Fitting a nanobody to a MaoC-like protein

A phenylalanine sits on a strand of this target, a MaoC-like domain-containing protein from Rhodocyclales, offering a flat, oily ring to whatever settles beside it. It was part of the site approached by a nanobody of 123 residues, which was changed one mutation at a time. Every structure and verdict here was predicted by computer, and none was measured.

The target sequence: MGIDLINAEIGAVLAECVCPARNKDELAQYAQASGDMNPLHLDEAFARKAGFDNLVVHGMLNMAVLGRLLTDHFESDAILGFSTRFEGVLKVGEPTRVSMSLLERNGEYAEVALEMLTDEGRRIVSGRAKVGL

The starting nanobody: QVKLEESGGGSVQAGGSLRLSCAASGHFSDNYLMGWFRQVPGKEREGVARIDSSDGSTWYADSVRDRFTISQDNAKNTVYLQMNSLKLEDTAIYYCTLLYYGRRRGGDLVMVWGQGTQVTVSS

In silico complex, binder last:
Amino acid sequence: MGIDLINAEIGAVLAECVCPARNKDELAQYAQASGDMNPLHLDEAFARKAGFDNLVVHGMLNMAVLGRLLTDHFESDAILGFSTRFEGVLKVGEPTRVSMSLLERNGEYAEVALEMLTDEGRRIVSGRAKVGL
Amino acid sequence: QVKLEESGGGSVQAGGSLRLSCAASGHFSDNYLMGWFRQVPGKEREGVARIDSSDGSTWYADSVRDRFTISQDNAKNTVYLQMNSLKLEDTAIYYCTLLYYGRRRGGDLVMVWGQGTQVTVSS
């Protein structure tokens, strides 16, 4: 059981998850724990006056979803590197799909690409990981 | 440091037009939102228009829809606000804004404000 990094084709989707939309209580909990009290995450009236139809999800919460997909499928000591790049704004109420695909491999490790997309295909976060074979 | 340079404000009679521009410089993410807020003295700032650099999608406040148009030149990190059919109620200070995720530690959300440019509409 597990991902077959040896036999997968380059470009193959290795894993996916559907991630339920965030709600405002989750954002409030994260704000309290992290100290990130930016009103775009917490104040619905402010967010709407800024032109968002709902609160903006913290970027760290989005990155954490990519990290979870990676650790759900690989042992922590096999993950040799992981980096992310924030690509777009995600709002409360928007579900996402996170996927991992094979970029390349050699005899020692594979590189995988990760991405988070909304249902409309808008990219929210991209990532790259190096996994030992 | 990220900087915003605004231009194009001024005075115009009701029914007239103005065009604002805003250029962003400095180090920020490739995907960002740029746009405009406005503020009437004594009132809170409110969003006017915004454009997403990644797909060109736009948003407009209801009070300006069909009269204002936002556009971008991504090669120059510049946005333009064409303001047509101006009304007395459009008189305000207009602030360019840039919204992006910073690169460190998964990126804090950063909102940058310009210095503001006055738009005055007279009868």
């Amino acid at each position: 059981m597990g991902i077959d990094l040896i036999n997968a084709e380059i470009g193959a989707v290795l894993a996916e998850c559907v991630c339920p939309a965030r709600n405002k209580d989750e954002l409030a909990q994260y704000a309290q724990a992290s100290g990130d009290m930016n009103p775009l995450h917490l104040d619905e009236a402010f967010a709407r006056k800024a032109g968002f139809d709902n609160l903006v999800v913290h970027g760290m919460l989005n990155m954490a979803v990519l990290g979870r997909l990676l650790t759900d499928h690989f042992e922590s000591d096999a993950i040799l590197g992981f980096s992310t790049r924030f690509e777009g704004v995600l709002k409360v109420g928007e579900p996402t799909r996170v996927s991992m695909s094979l970029l390349e491999r050699n005899g020692e490790y594979a590189e995988v690409a990760l991405e988070m997309l909304t249902d409309e295909g808008r990219r929210i976060v991209s990532g790259r990981a190096k996994v030992g074979l | 440091q990220v900087k915003l340079e605004e231009s194009g404000g001024g005075s115009v009679q009701a029914g007239g037009s103005l065009r604002l521009s805003c250029a962003a410089s400095g180090h920020f993410s490739d995907n960002y939102l740029m746009g405009w807020f406005r503020q009437v003295p004594g009132k809170e700032r409110e969003g006017v228009a915004r454009i997403d650099s990644s797909d060109g999608s736009t948003w407009y406040a209801d009070s300006v829809r069909d009269r204002f148009t936002i556009s971008q030149d991504n090669a120059k990190n510049t946005v333009y606000l064409q303001m047509n059919s101006l009304k007395l109620e459009d008189t305000a200070i207009y602030y360019c804004t840039l919204l992006y995720y910073g690169r460190r530690r998964g990126g804090d959300l950063v909102m940058v404000w310009g210095q503001g440019t006055q738009v005055t509409v007279s009868s």

Positions are counted straight along each chain, without an antibody numbering scheme. At the start, the nanobody's CDR3 laid Y101 against that phenylalanine, the target's F86, while L99 and L109 leaned on the target's L40. From CDR2, R50 and W59 met the target around A50 and G51. N31 in CDR1 hydrogen-bonded to the target's E87, and the framework residues E44 and G47 held the target's K49. Each mutant was built on the working design, the best one so far, and compared with it.

The first mutant, G106→I in CDR3, came out far ahead in the prediction. The glycine had only grazed the target's G59, M60, M63 and F86, whereas isoleucine packed against M60 and F86. Elsewhere, the binder's E44 gained packing on the target's K49. Methionine and phenylalanine make a greasy surface, and covering it with a branched hydrocarbon probably explains the gain. I106 joined the working design.

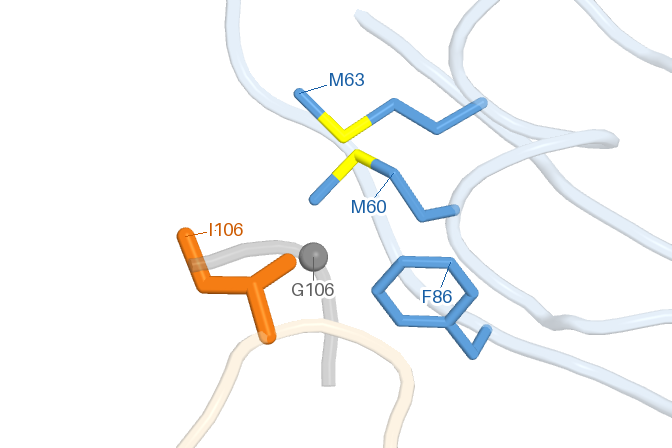
G106→I beside the target's M60, M63 and F86, with the old side chain in gray, the new one in orange and target residues in blue. Dashes in these pictures mark polar contacts in a single prediction; a bond that most other predictions lack is treated as absent in the text.

At the same position, I106→Y came out far behind. Tyrosine still reached the target's M60 but left F86. The binder's L109 gained packing on the target's L40, while Y101 lost a hydrogen bond that it made in the working design to the backbone of the target's G88. A rigid, flat ring seems to have fitted this patch less well than isoleucine did.

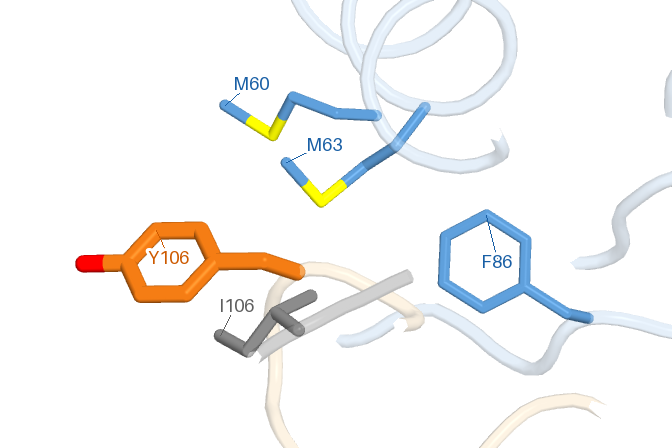
I106→Y with the target's M60, M63 and F86.

With D108→L, also in CDR3, the prediction put the mutant ahead. The aspartate had sat close to D36 in a target loop, one negative charge facing another. Leucine removed that likely repulsion and packed on D36 instead. Along the binder's loop, I106 now reached the target's M63, and G107 formed a backbone-to-backbone hydrogen bond with the target's G59, although E44 lost its packing on K49. Relieving the charge conflict may have let CDR3 settle closer. L108 was carried forward.

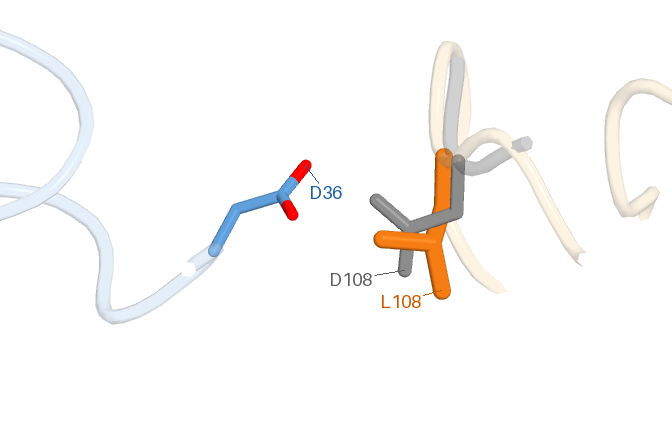
D108→L next to the target's D36.

The reversion I106→G landed far behind in the prediction. Packing on the target's M60, M63 and F86 dwindled to a faint touch, and the neighbouring G107 lost its bond to the target's G59. New contacts from the binder's Y101 to the target's G59 and V89, and from L109 to L40, did not compensate. Even with L108 in place, the design evidently depended on a side chain at 106.

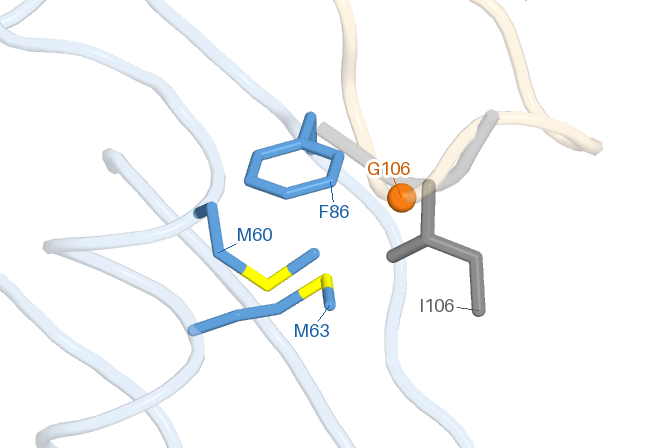
I106→G with the target's M60, M63 and F86.

One residue along, G107→P came out far behind. Proline has no amide hydrogen to donate, and the backbone bond to the target's G59 disappeared. Its ring packed on the target's G59, M60, M63 and F86, and the binder's Y101 also reached G59, but I106 lost both M63 and F86. The proline appears to have taken over surface that its neighbour was already using well.

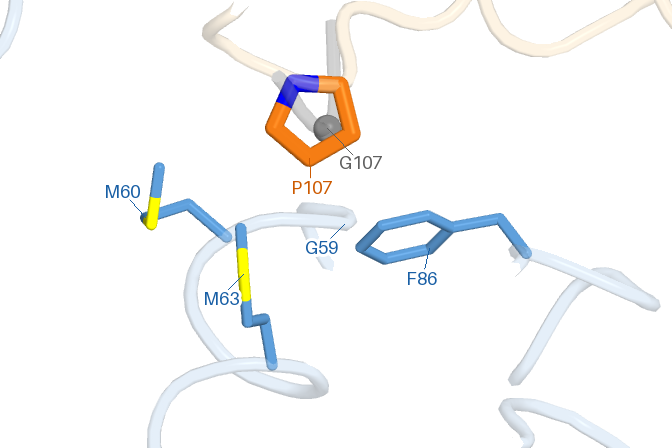
G107→P among the target's G59, M60, M63 and F86.

In CDR2, the mutation W59→M left the design far behind in the prediction. Tryptophan had packed on G51 in a target loop, and methionine hardly reached it. A glycine leaves its backbone exposed, so a broad ring can lie right against it. A thin, flexible chain is probably a poor substitute for that cover.

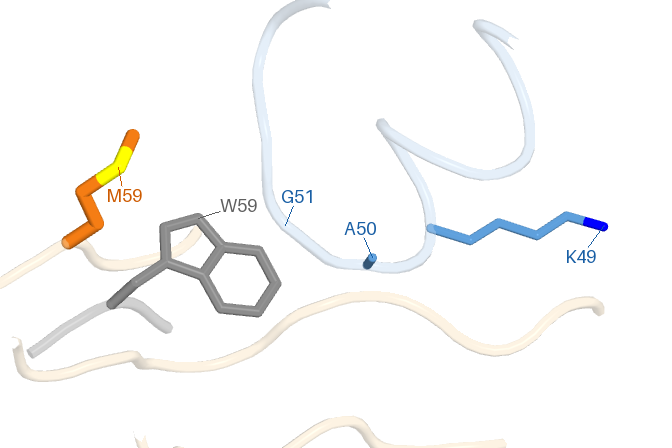
W59→M near the target's K49, A50 and G51.

Back in CDR3, Y101→F came out behind. The ring still packed on the target's F86 and now also on G88, but the hydrogen bond to the G88 backbone was gone. Since these side chains differ only by a hydroxyl, the result suggests that tyrosine's polar tip added something that packing could not replace.

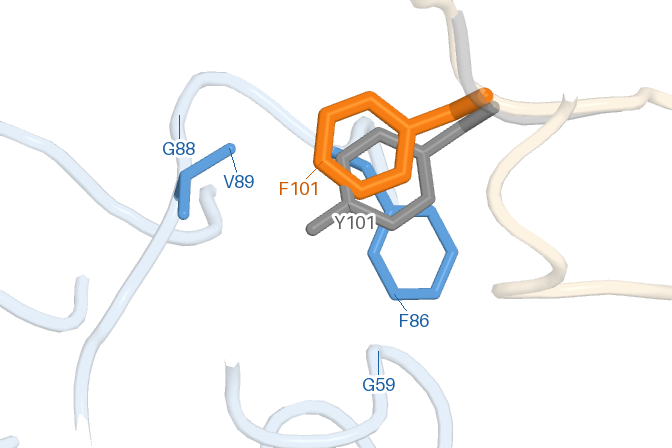
Y101→F with the target's G59, F86, G88 and V89.

For L109→F, near the end of CDR3, the prediction put the mutant far behind. Leucine's backbone had hydrogen-bonded to the target's N38, while the mutant could not be placed on the target with confidence. Phenylalanine has the same backbone groups, so its bulkier side chain may have been the trouble, but there were no dependable new contacts to confirm that.

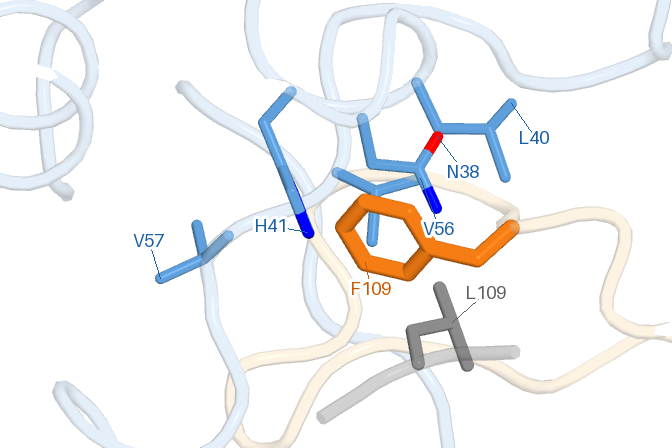
L109→F laid onto the earlier design's pose, with the target's N38, L40, H41, V56 and V57.

The CDR2 mutant R50→S finished far behind in the prediction. The binder's arginine had hydrogen-bonded to the backbone of the target's A50 and G51 and packed on G51 and F52. With serine, no reliable binding arrangement emerged. Arginine combines a long stem with a tip rich in hydrogen bond donors, and serine is presumably too short to do either job here.

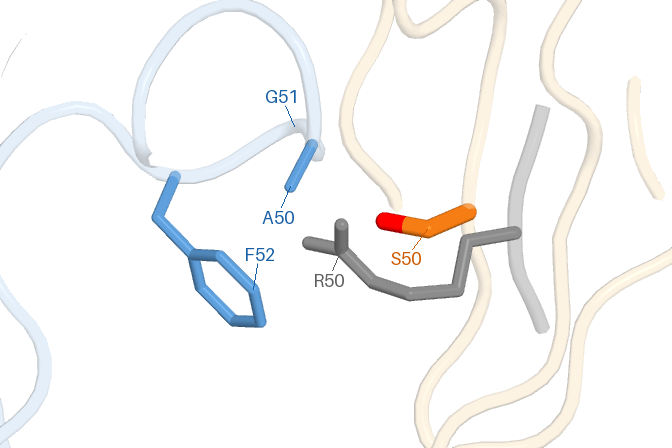
R50→S with the target's A50, G51 and F52.

R50→D came out far behind as well. In place of arginine's bonds and packing along the target's A50 to F52, there was again no trustworthy model of the complex. Aspartate is short and negative, with no side-chain donor to offer backbone carbonyls. Neutral serine also fared badly, so the reversed charge need not be the main cause.

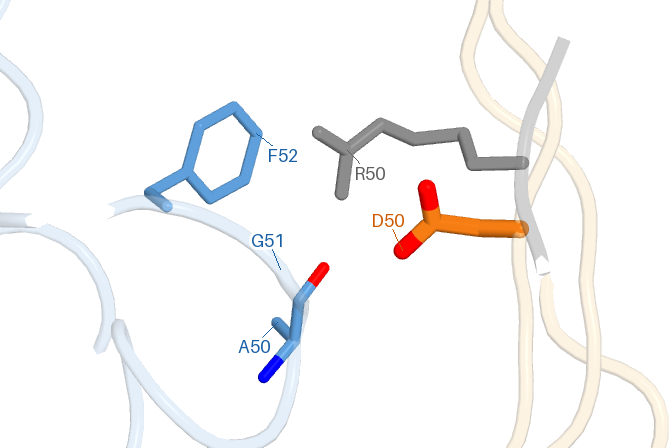
R50→D with the target's A50, G51 and F52.

In CDR3, G107→T fell far behind in the prediction. Glycine had made its backbone bond to the target's G59, but the threonine mutant's placement was uncertain. Threonine keeps the amide hydrogen that proline lacks, which suggests that the position also needed glycine's small size or its freedom to bend.

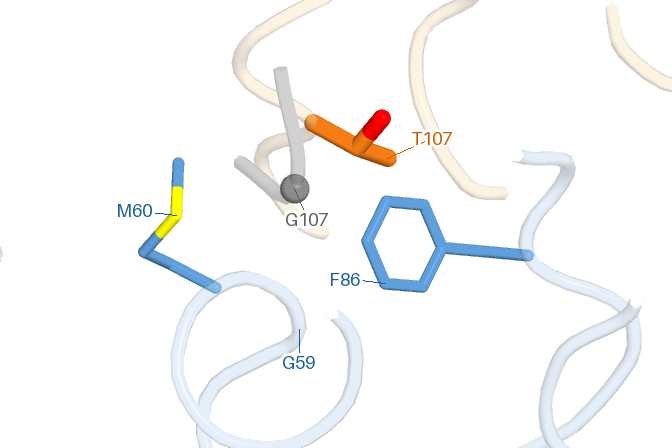
G107→T near the target's G59, M60 and F86.

Trimming the adjacent side chain with I106→V gave a mutant that came out about level. Valine packed on the target's M60, M63 and F86, just as isoleucine had. Both are hydrocarbons that branch close to the backbone, and that shared shape apparently mattered more than isoleucine's extra carbon. The working design kept I106.

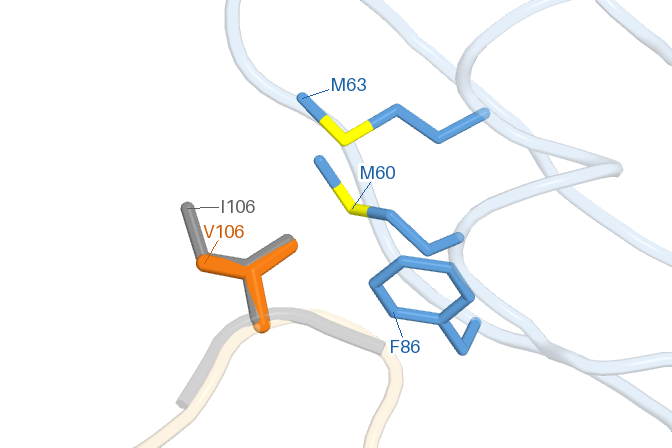
I106→V against the target's M60, M63 and F86.

The prediction placed G107→Y far behind. Tyrosine packed on the target's G59, M60, M63, T84 and F86 and hydrogen-bonded to T84. However, the backbone bond to G59 was lost, and the binder's I106 came off F86. As with proline, a residue that looked well connected had disrupted the contacts already there.

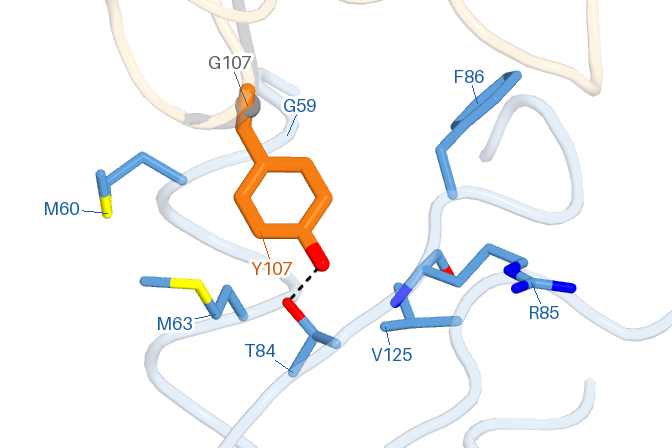
G107→Y with the target's G59, M60, M63, T84, R85, F86 and V125.

G107→A, which added only a methyl group, came out far behind. Where glycine had bonded to the target's G59, alanine yielded no convincing arrangement of the two proteins. That so small a change did so much suggests a very tight approach, or a backbone bend that only glycine adopts easily.

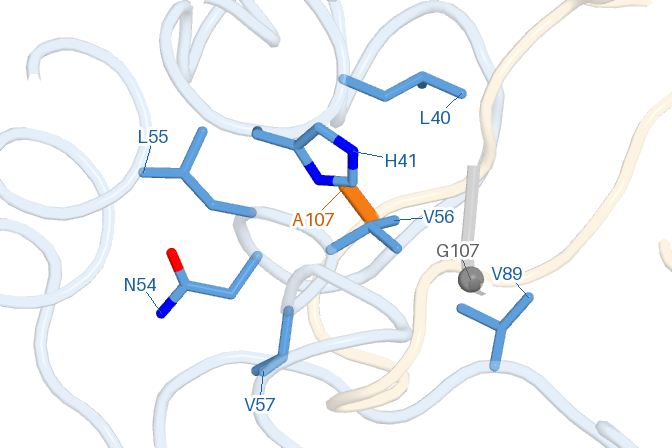
G107→A laid onto the earlier design's pose, with the target's L40, H41, N54, L55, V56, V57 and V89.

With I106→W, the design came out behind. Tryptophan kept the target's M60 and M63 but missed F86, and the binder's G107 lost its bond to the target's G59. Both aromatic residues tried at 106 thus gave up F86. The larger tryptophan cost less than tyrosine had, though against a later working design, so shape seems a better explanation than bulk alone.

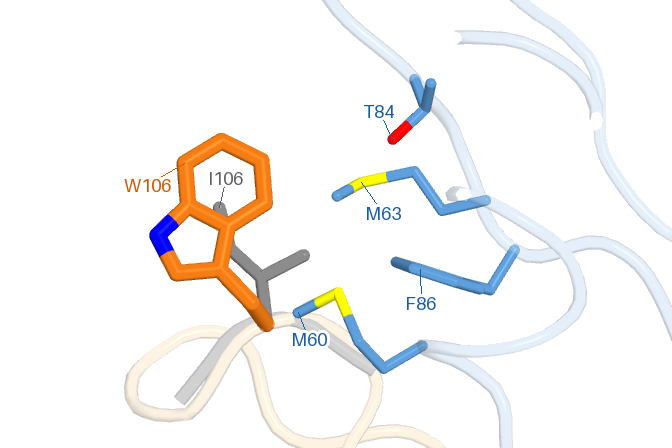
I106→W with the target's M60, M63, T84 and F86.

Earlier in CDR3, G102→S came out ahead in the prediction. Neither glycine nor serine kept up any contact with the target, so the interface does not explain this gain. Serine allows fewer backbone shapes and might have steadied the loop, but that is a guess. S102 became part of the working design.

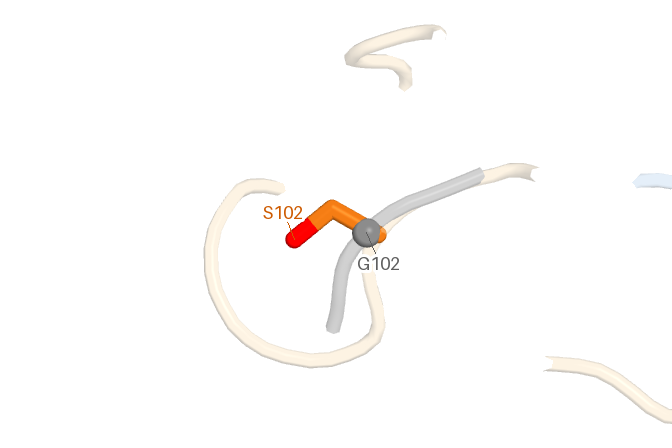
G102→S, with no target residue close enough to be drawn.

In CDR2, R50→W came out behind. Tryptophan kept a hydrogen bond to the backbone of the target's A50, but lost arginine's bond to G51 and its packing on F52. The setback was milder than with serine or aspartate. A large side chain with a donor could apparently do part of arginine's work, where the short ones could not.

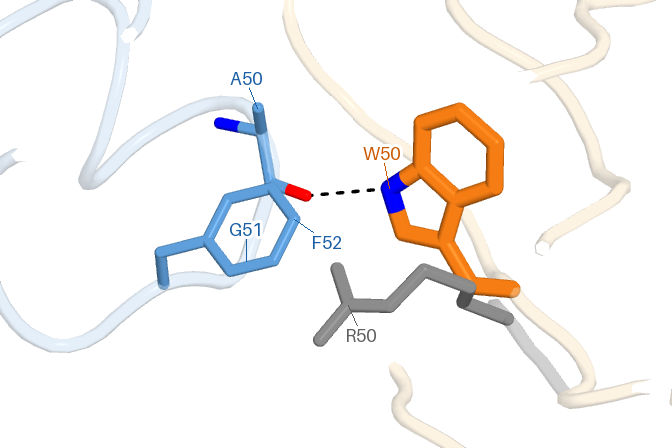
R50→W with the target's A50, G51 and F52.

The CDR3 mutation G107→F put the design far behind in the prediction. The ring packed on the target's G59, M60 and F86 at the expense of the backbone bond to G59. The binder's I106 also lost M63, and its N31 and Y101 lost their bonds to the backbone of the target's E87 and G88. The disturbance reached as far as CDR1, consistent with a side chain at 107 shifting how the nanobody sat.

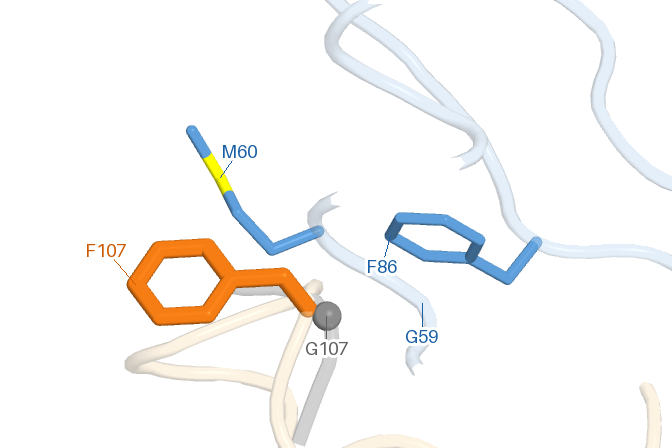
G107→F against the target's G59, M60 and F86.

The best design overall carried G106→I, D108→L and G102→S, all in CDR3. It came out far ahead of the starting nanobody in the prediction, with a confidently modelled interface.

Its sequence: QVKLEESGGGSVQAGGSLRLSCAASGHFSDNYLMGWFRQVPGKEREGVARIDSSDGSTWYADSVRDRFTISQDNAKNTVYLQMNSLKLEDTAIYYCTLLYYSRRRIGLLVMVWGQGTQVTVSS

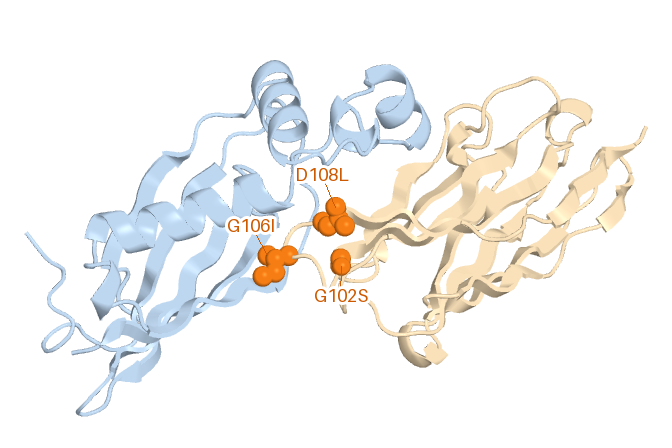
The final complex, with the target in pale blue, the binder in pale orange and the side chains that differ from the start as orange spheres.

For this target, the predictions favor a compact, branched hydrocarbon at binder position 106, either isoleucine or valine, covering the target's M60, M63 and F86. Beside it they favor glycine at 107, whose backbone bonds to the target's G59. They also favor tyrosine at 101 to pack on the target's F86 and bond to G88, leucine at 109 by the target's N38 and H41, and uncharged leucine over aspartate at 108 near the target's D36. Serine was preferred at 102, for reasons the contacts leave open.

Along the target's A50, G51 and F52, the predictions favor arginine at binder position 50 for its reach and its donors, and the broad ring of tryptophan at 59. Other binder contacts in the final model went untested: L33 and L99 on the target's F52, F37 on its A50, E44 and G47 with its K49, and D30 and N31 with its R85 and E87. The changes to avoid, by these predictions, are any side chain at 107, glycine or an aromatic ring at 106, a short residue at 50, methionine at 59, phenylalanine at 101 or 109, and a negative charge facing the target's D36.